# Case Study: An Antibody Fv on the Nucleoid-Associated Protein DN745_01945

An aspartate stands in a surface loop between a proline and a pair of valines, with two more aspartates close behind it. Acid and grease lie side by side here, and a binder must satisfy both. The target is the nucleoid-associated protein DN745_01945 from *Bradymonas sediminis*, and the binder is an antibody Fv with a heavy chain (HC) and a light chain (LC).

Target sequence: MKGGFNNIVRQAQQMQSKIGKVQEEMADKKIEASTGGGVVTAVVTGDQKLVEIKISPDVVDPNDVEVLEEMILGAVNQAMKLAGDMMNEEVEKITGGMSIPGLF

Starting Fv: VH: QVQLQQSGAELVKPGASVKLSCTPSGFGAKKSLIQWVKQRPEQGLEWIGRIYLRRGRAKYDPKFQGKATITADTSSNTAYLQLSSLTSEDTAVYYCASILVFSTRGAGFDYWGQGTTVTVSS VL: DIEMTQSPSSLGVSVGEKVTMSCKSSQNLLSRYRVYNLLAWYQQKPGQSPKLLIYWASTRESGVPDRFTGTGSGTDFTLTISSVKAEDLAVYYCQQSLEFPYTFGAGTKLELK

Structure prediction before any mutation:
Amino acid sequence: MKGGFNNIVRQAQQMQSKIGKVQEEMADKKIEASTGGGVVTAVVTGDQKLVEIKISPDVVDPNDVEVLEEMILGAVNQAMKLAGDMMNEEVEKITGGMSIPGLF
Amino acid sequence: QVQLQQSGAELVKPGASVKLSCTPSGFGAKKSLIQWVKQRPEQGLEWIGRIYLRRGRAKYDPKFQGKATITADTSSNTAYLQLSSLTSEDTAVYYCASILVFSTRGAGFDYWGQGTTVTVSS
Amino acid sequence: DIEMTQSPSSLGVSVGEKVTMSCKSSQNLLSRYRVYNLLAWYQQKPGQSPKLLIYWASTRESGVPDRFTGTGSGTDFTLTISSVKAEDLAVYYCQQSLEFPYTFGAGTKLELK
């Protein structure tokens, strides 16, 4: 009984360590997304930190800033989603697709 | 959801100019990056250039600079393609197509007009 | 300019056959940090405007039947129709959107026997 419990705890600790390593590796990866077919591009890290925005001058209008804001938000939100999806995919490889409350 | 209405067919003489129009309608249509595409009879598709409808600043394939002028009228929400010094090589169907500026789907052209046939004959 | 090469130029097929056509680009269509290839496929039926079928090399546009499948990455791309229907008579074009000017392949014409 005691040896079986310790084995379960050790397996859980090994899974947590693997997930932590994946999270560290994803922080070094970069993912981009764009709106308008490339007129605004955002780059985020795999742990969802915004690191770059590029904007085409062709869509910059000082008299219509709201559209530019919409394009920036769209590109950033999409890049954040792609980074989140990539993190979840890597974590699923470790957990076998099981949802583990509190672990991630 | 966006529809692109193009102007009617044109029969023109060599050396003349023609101005084609493209008017988007529907939800979000004012936020269009309008593309102009040429298709000669029995031939493929050539991208001419694009314009952001609300900005009026065009980008061109260098092969069409001097031949094509792309403009927009923000008050009428209409893009224009003007072709100058027409020759038989300009006989084609001219499409407008759009990408919405807020789209995240890449640069696939989501919506296409019906096309405008330009025939250059002596 | 990025050159797009499609093959074959035409195909004769029967209803129900599997059809595969190729699109090759002169440059890798995965951009710097993108997870998707910047390649689109269009269908143009006789007398009609082109219609977007597939974007990002493998993602179907809304309303496109699942018999249409895009595959490939980098420079080599394939459009497959798993079971051709009479309504699929068209010319199919690939298009890159990595850099200006955007360029199209010369097309693959699908003809029913």

Residues are numbered sequentially along each chain, not by an antibody scheme. Structures and binding effects alike are computed here, not measured.

The distinctive aspartate is target D58, flanked by P57, V59 and V60, with D61 and D64 beyond. In the starting model, HC R50 forms a salt bridge with D58 and HC R54 one with D64, both from CDR-H2. CDR-H3 pairs its backbone with target G36 through V101 and S103. Nearby target helix residues V67, E70 and M71 offer a mostly hydrophobic face with one acid. CDR-L1 follows the target strand around E32, where LC Y33 lies against K30, I31, E32 and V43.

Each step below tests one or more changes on the reference, the best-scoring design so far.

## Step 1: HC R50→F/R57→A

Changing both CDR-H2 arginines, R50→F/R57→A, brings no clear predicted gain or loss, and the starting design remains the reference. R50 gives up its salt bridge with D58, and F50 has only marginal contact with D58 and V39. R57 touches P57 and D58 lightly before the change; A57 keeps just a trace of D58. Meanwhile HC K59 picks up a salt bridge with D58 and V101 reaches V67, while HC F102 loses E70. The new lysine bridge may compensate for the missing arginine, since either positive charge suits the aspartate.

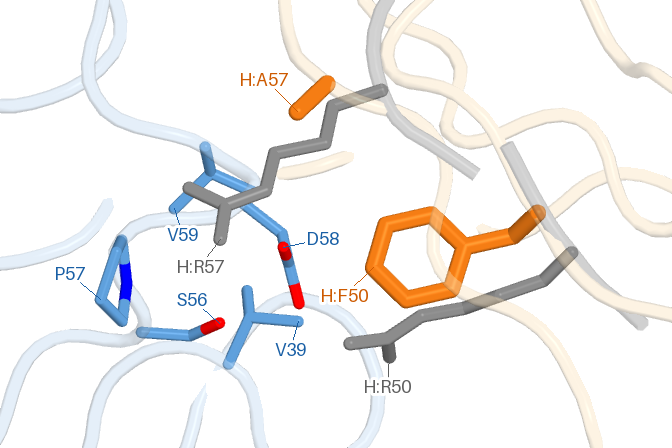
HC R50→F/R57→A near target V39, S56, P57, D58 and V59, with the old side chains in gray, the new ones in orange and the target in blue. Only one of the repeated predictions is pictured each time, with dashes for its possible hydrogen bonds; the discussion ignores those that don't recur across predictions.

## Step 2: HC F102→L with LC R34→M

With HC F102→L in CDR-H3 and LC R34→M in CDR-L1, predicted affinity is higher, and this pair becomes the reference. F102 rests against E70; L102 touches both E70 and M71. On the light chain, R34 holds E32 by a salt bridge and hydrogen bonds to S34, whereas M34 keeps only nonpolar contact with E32. HC K31 also gains contact with V67. A flexible aliphatic side chain plausibly suits the methionine better than a rigid ring does, but the two changes are not tested apart.

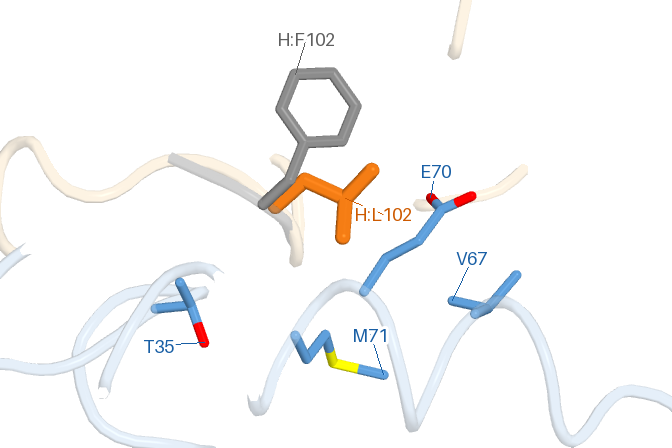
HC F102→L near target T35, V67, E70 and M71.

## Step 3: HC R55→Y with LC Y36→I

The pair HC R55→Y in CDR-H2 and LC Y36→I in CDR-L1 scores below the reference in the prediction and is not kept. R55 lies against D58 and V60 and hydrogen bonds to the backbone of V60. Y55 shifts along the loop to V59, V60 and D61, with hydrogen bonds to D64's side chain and backbone. I36 even sits more firmly on L82 than Y36 does. Elsewhere, HC R57 exchanges its D58 salt bridge for hydrogen bonds to the backbones of P57, D58 and V60, and LC Y33 and M34 lose their contacts with E32's backbone and side chain respectively. Those losses may outweigh the new contacts.

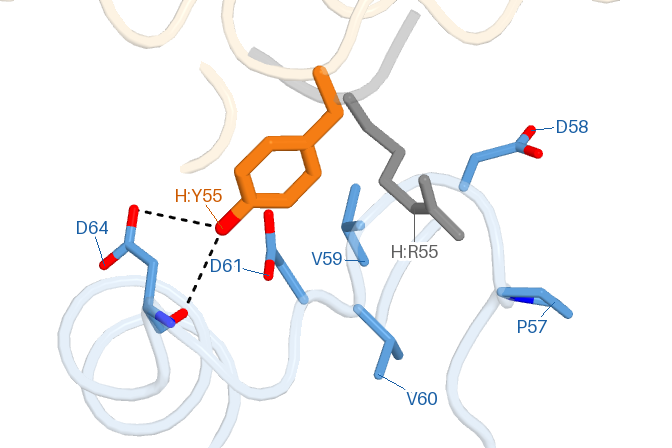
HC R55→Y near target P57, D58, V59, V60, D61 and D64.

## Step 4: HC L33→Q/R54→A

Under HC L33→Q/R54→A, the modelled interface deteriorates, so the reference stands. L33, in CDR-H1, covers G36 and V39; Q33 instead hydrogen bonds to the backbone of G36 and leaves V39. R54, in CDR-H2, bridges to D64, while A54 finds no lasting partner. HC K31 also loses V67. Both changes remove something chemically matched, a greasy contact with a valine and a positive charge facing an acid, so either could contribute.

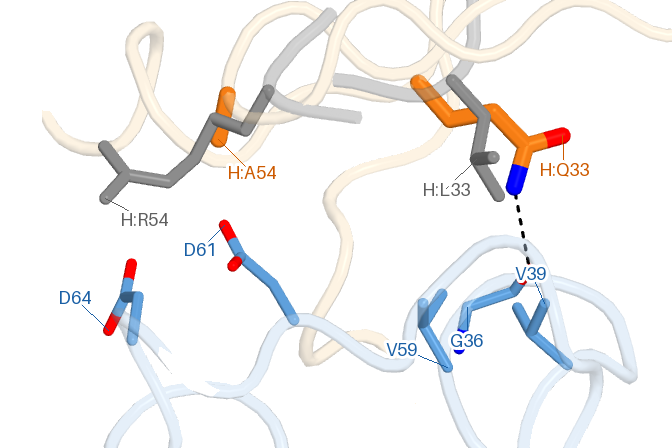
HC L33→Q/R54→A near target G36, V39, V59, D61 and D64.

## Step 5: HC K31→Y

A single change in CDR-H1, HC K31→Y, gives a predicted gain and becomes the new reference. K31 makes a salt bridge with E70 and touches V67. Y31 keeps V67, gives up E70 and hydrogen bonds to D64. HC L102 now reaches V67 too, although HC R54 loses its bridge to D64. Tyrosine probably suits this spot because its ring can meet the valine while its hydroxyl meets the aspartate. The gain belongs to this change alone, and it comes despite two lost salt bridges.

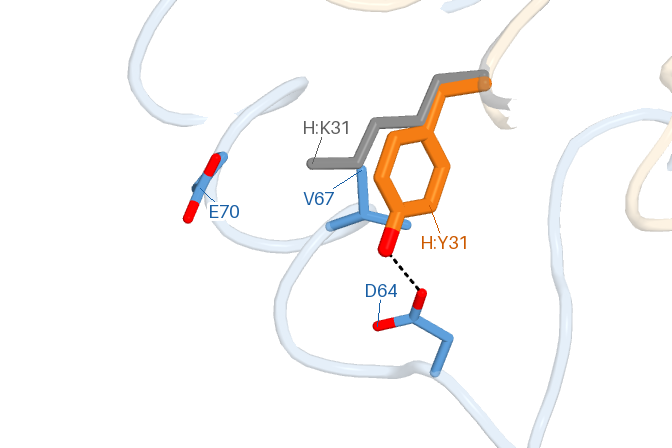
HC K31→Y near target D64, V67 and E70.

## Step 6: HC L100→D/V101→I with LC Y33→N

Combining HC L100→D/V101→I in CDR-H3 with LC Y33→N in CDR-L1 produces a large predicted loss; the reference is unchanged. Position 100 grazes G36 before and after. I101 keeps the backbone pairing with G36 and widens its contact from M71 to V39 and V59 as well. N33 retains its backbone pairing with E32 but no longer reaches V43. HC L33 loses G36 and V39, and HC Y31 loses its hydrogen bond to D64, while HC R54 gains a bridge to D61. Asparagine, smaller and more polar than tyrosine, likely fills the strand site less well, but the three changes cannot be separated.

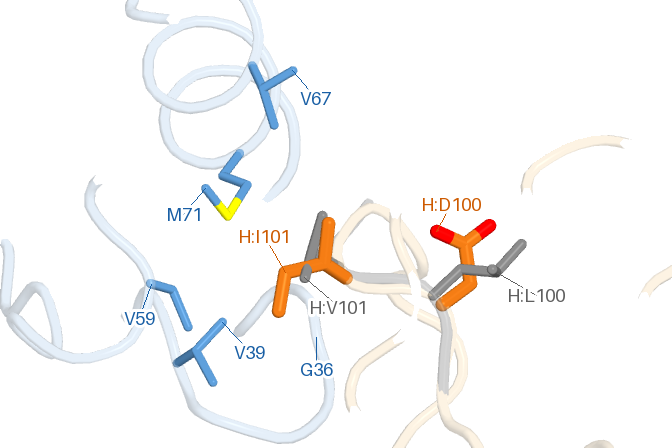
HC L100→D/V101→I near target G36, V39, V59, V67 and M71.

## Step 7: HC L33→M with LC V35→H

Predicted affinity is lower with HC L33→M and LC V35→H, and neither is carried forward. L33's contact with G36 and V39 thins to a light brush of M33 against V39 and V59. In CDR-L1, V35 lies on L82, while H35 moves to M86. HC K59 loses its salt bridge with D58 as HC R54 gains one with D61. Methionine is hydrophobic too, so the loss at position 33 may be one of fit rather than polarity.

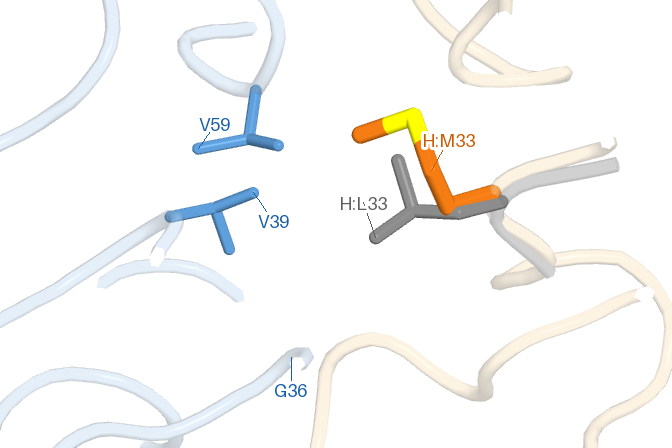
HC L33→M near target G36, V39 and V59.

## Step 8: HC R57→Y/I99→R with LC Y33→R

Three changes, HC R57→Y/I99→R and LC Y33→R, bring a steep drop in predicted affinity, leaving the reference in place. In the reference, R57 bridges to D58, I99 in CDR-H3 covers G36, and Y33 lies along K30, I31, E32 and V43 while its backbone pairs with E32. The model cannot place the variant on the target dependably, so there are no new contacts to compare. Arginine at 33 could in principle attract E32, but it also brings positive charge towards K30 and gives up an aromatic ring. Which change matters most remains open.

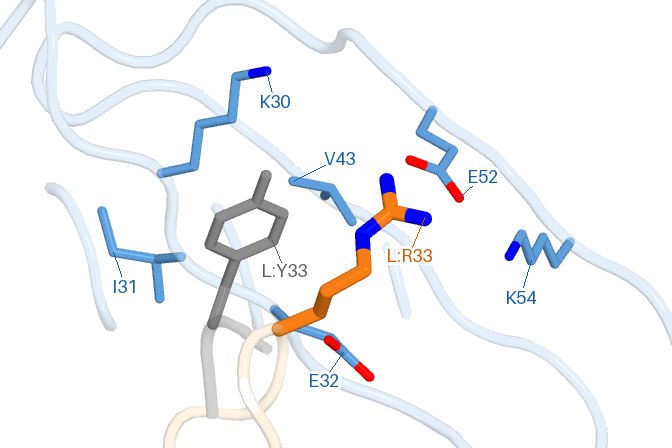
LC Y33→R, laid onto the earlier design's pose, near target K30, I31, E32, V43, E52 and K54.

## Step 9: HC L102→G with LC S31→T

HC L102→G in CDR-H3, joined by LC S31→T in CDR-L1, scores below the reference by prediction, so the reference holds. L102 covers V67, E70 and M71; G102, with no side chain, only skims T35, G36 and M71. LC S31 has a faint contact with E32, which T31 loses. HC T104 also leaves Q78, while HC R54 gains a bridge to D61. The missing hydrophobic side chain is the likeliest cause, though the threonine is not tested separately.

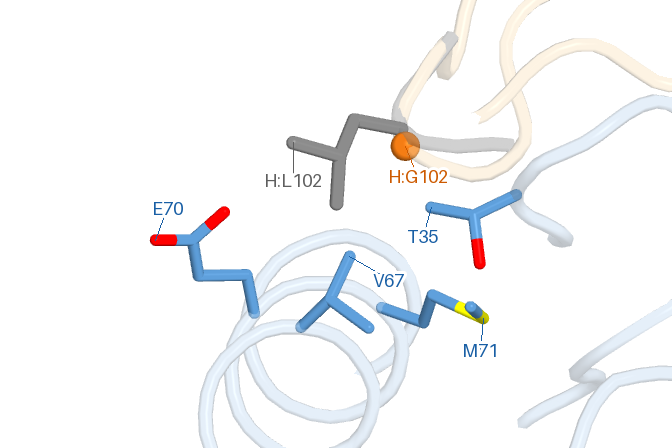
HC L102→G near target T35, V67, E70 and M71.

## Step 10: HC Y52→L/R54→N/L100→H

The modelled interface deteriorates with HC Y52→L/R54→N/L100→H, and the reference is retained. The direct contacts hardly move: L52 still covers V59 as Y52 does, N54 lightly meets D61 and D64 where R54 meets D61, and position 100 stays at the edge of G36. The differences lie around them. HC Y31 loses D64, K59 loses its bridge to D58, and L102 loses V67. In return, HC R50 hydrogen bonds to S56, HC R57 touches P57, and LC Y102 hydrogen bonds to the backbone of G37. The lost partners may explain the result, but the contacts do not show which change displaces them.

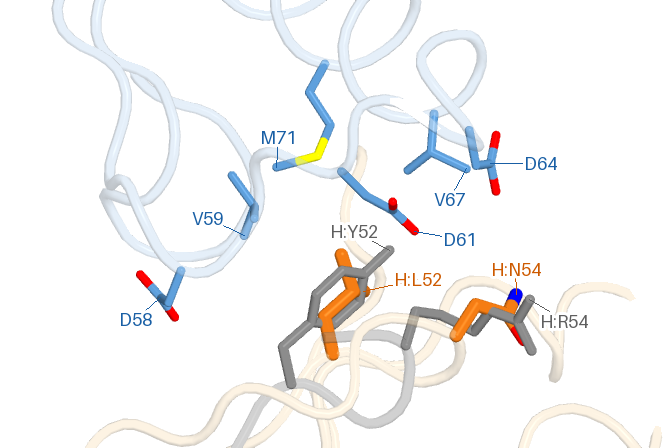
HC Y52→L/R54→N near target D58, V59, D61, D64, V67 and M71.

## Step 11: HC R57→N/I99→K with LC R32→M

HC R57→N/I99→K plus LC R32→M leaves predicted affinity about level, and the reference stays as it is. N57 keeps contact with D58 without the salt bridge, and K99 still lies on G36. In CDR-L1, R32 bridges to E52 but sits near the like-charged K54; M32 only grazes E32 and K54. Around it, LC S31 gains a hydrogen bond to E32 and V35 reaches I31, while Y33 loses I31 and M34 loses E32. Y33's backbone still hydrogen bonds to E32, in a reduced form. Removing R32 may cancel an attraction and a repulsion together, which would fit the small net effect.

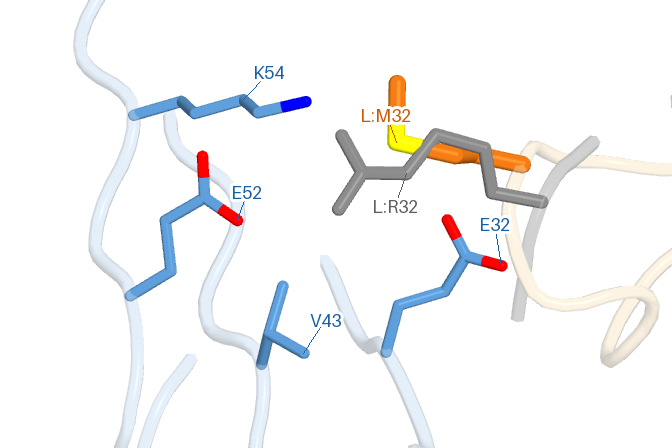
LC R32→M near target E32, V43, E52 and K54.

## Step 12: LC Y33→F

LC Y33→F, tested alone, makes no clear difference to predicted affinity, and tyrosine stays in the reference. F33 keeps every listed contact: K30, I31, E32 and V43 against the ring, and the backbone pairing with E32. Phenylalanine is tyrosine without the hydroxyl, so the aromatic ring appears to do most of the side chain's work here.

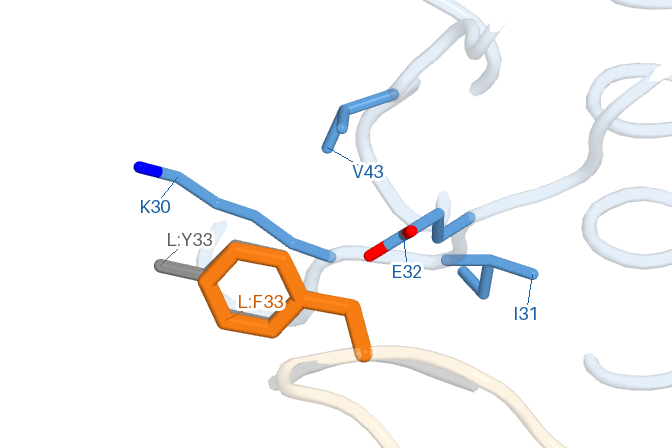
LC Y33→F near target K30, I31, E32 and V43.

## Step 13: HC R55→Y/L102→Q with LC Y33→M

A large predicted loss follows HC R55→Y/L102→Q with LC Y33→M; the reference is not replaced. In the reference, R55 touches D58 and hydrogen bonds to the backbone of V60, L102 covers V67, E70 and M71, and Y33 fills its strand site. The variant has no reliable modelled placement, so its own contacts cannot be read. Polar glutamine is a plausible mismatch for V67 and M71, but the combination hides each change's share.

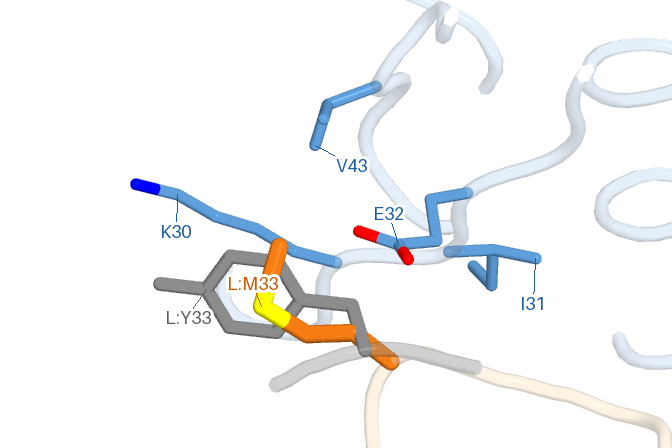
LC Y33→M near target K30, I31, E32 and V43.

## Step 14: HC K59→H

The single CDR-H2 change HC K59→H scores neither clearly above nor clearly below the reference in the prediction, so lysine remains. K59 forms a salt bridge with D58; H59 replaces it with a hydrogen bond to the same residue. A polar partner for the aspartate seems to be enough at this position.

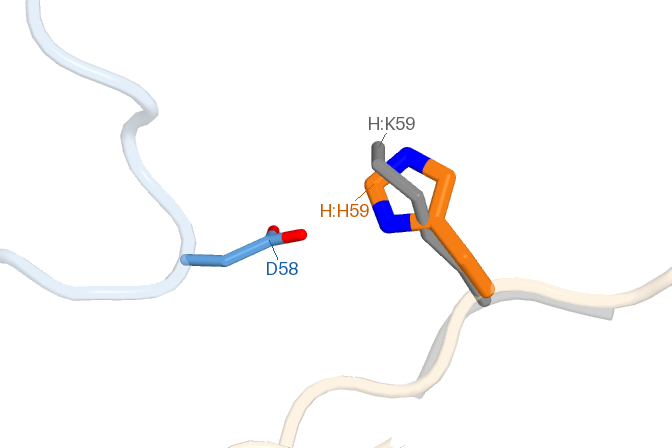
HC K59→H near target D58.

## Step 15: HC R50→F

Made alone, HC R50→F lowers predicted affinity, and the reference keeps its arginine. R50's salt bridge with D58 disappears, and F50 has only a slight contact with that residue. A hydrophobic ring cannot replace a positive charge beside an acid. In Step 1 the same substitution, paired with R57→A in an earlier reference, has no clear cost, so its effect seems to depend on the surroundings.

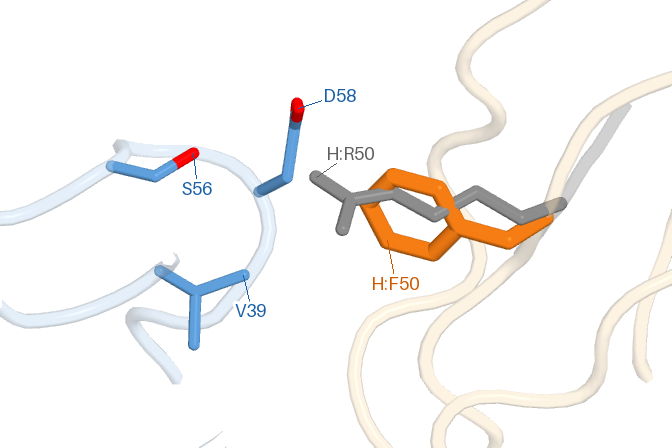
HC R50→F near target V39, S56 and D58.

## Step 16: HC G28→R/R55→N with LC S97→G

HC G28→R/R55→N together with LC S97→G yields a predicted gain and becomes the reference. G28, in CDR-H1, has no lasting target contact; R28 forms a salt bridge with E70, the acid left unpaired when K31 becomes tyrosine. N55 hydrogen bonds to the backbones of D58 and V60, where R55 touches D58 and hydrogen bonds only to V60's backbone. Position 97, in CDR-L3, is away from the target in both versions. HC Y31 adds contact with D64 and R57 hydrogen bonds to the backbone of P57, while HC A107 leaves G37. The new charge pair with E70 is an attractive explanation, but no step isolates it.

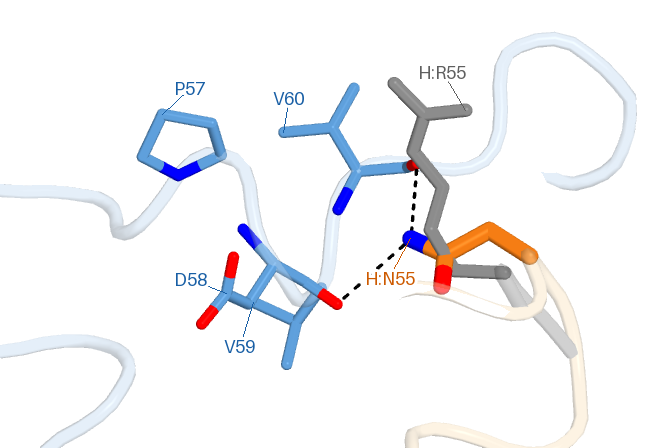
HC R55→N near target P57, D58, V59 and V60.

The Step 16 design is the overall best, with predicted affinity far higher than the starting design's. It carries HC G28→R/K31→Y/R55→N/F102→L and LC R34→M/S97→G.

Final Fv: VH: QVQLQQSGAELVKPGASVKLSCTPSGFRAKYSLIQWVKQRPEQGLEWIGRIYLRNGRAKYDPKFQGKATITADTSSNTAYLQLSSLTSEDTAVYYCASILVLSTRGAGFDYWGQGTTVTVSS VL: DIEMTQSPSSLGVSVGEKVTMSCKSSQNLLSRYMVYNLLAWYQQKPGQSPKLLIYWASTRESGVPDRFTGTGSGTDFTLTISSVKAEDLAVYYCQQGLEFPYTFGAGTKLELK

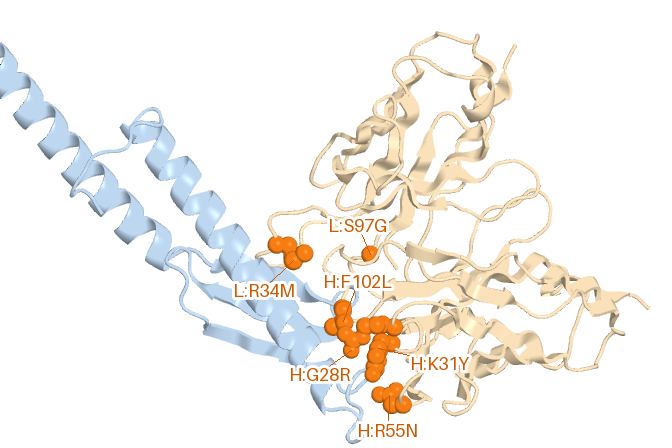
The whole final complex, with the target in pale blue, the binder in pale orange and the side chains that differ from the start as orange spheres.

## What this target wants from a binder

The predictions favor a binder that meets the acidic loop with selected polar groups and the neighboring surface with well-fitted hydrophobic ones. Against D58, HC 50 favors arginine over phenylalanine when tested alone, though an earlier paired test shows no cost. HC 59 accepts lysine or histidine. HC 57 looks tolerant of alanine and asparagine, though only in combinations. At HC 55, asparagine belongs to a gaining set and tyrosine to two losing ones.

The clearest single gain is tyrosine at HC 31, which serves V67 and D64 together. Arginine at HC 28 is a promising, unisolated partner for E70. Leucine is the safest choice at HC 102, facing V67 and M71, and at HC 33, facing V39; glycine or glutamine at the first, and glutamine or methionine at the second, appear only in losing combinations. The backbone pairing of HC V101 and S103 with G36 is worth preserving.

On the light chain, position 33 favors an aromatic ring: tyrosine and phenylalanine score alike, while asparagine, arginine and methionine all occur in heavily losing sets. The salt bridge from LC R32 to E52 looks dispensable, with the same caution about combined changes.

The main things to avoid are trimming the hydrophobic contacts at HC 33 and 102, and replacing the ring at LC 33. Nor do more salt bridges guarantee a better score: the bridge between HC R54 and D61 appears in several losing variants, while the change at HC 31 gains despite losing bridges to E70 and D64.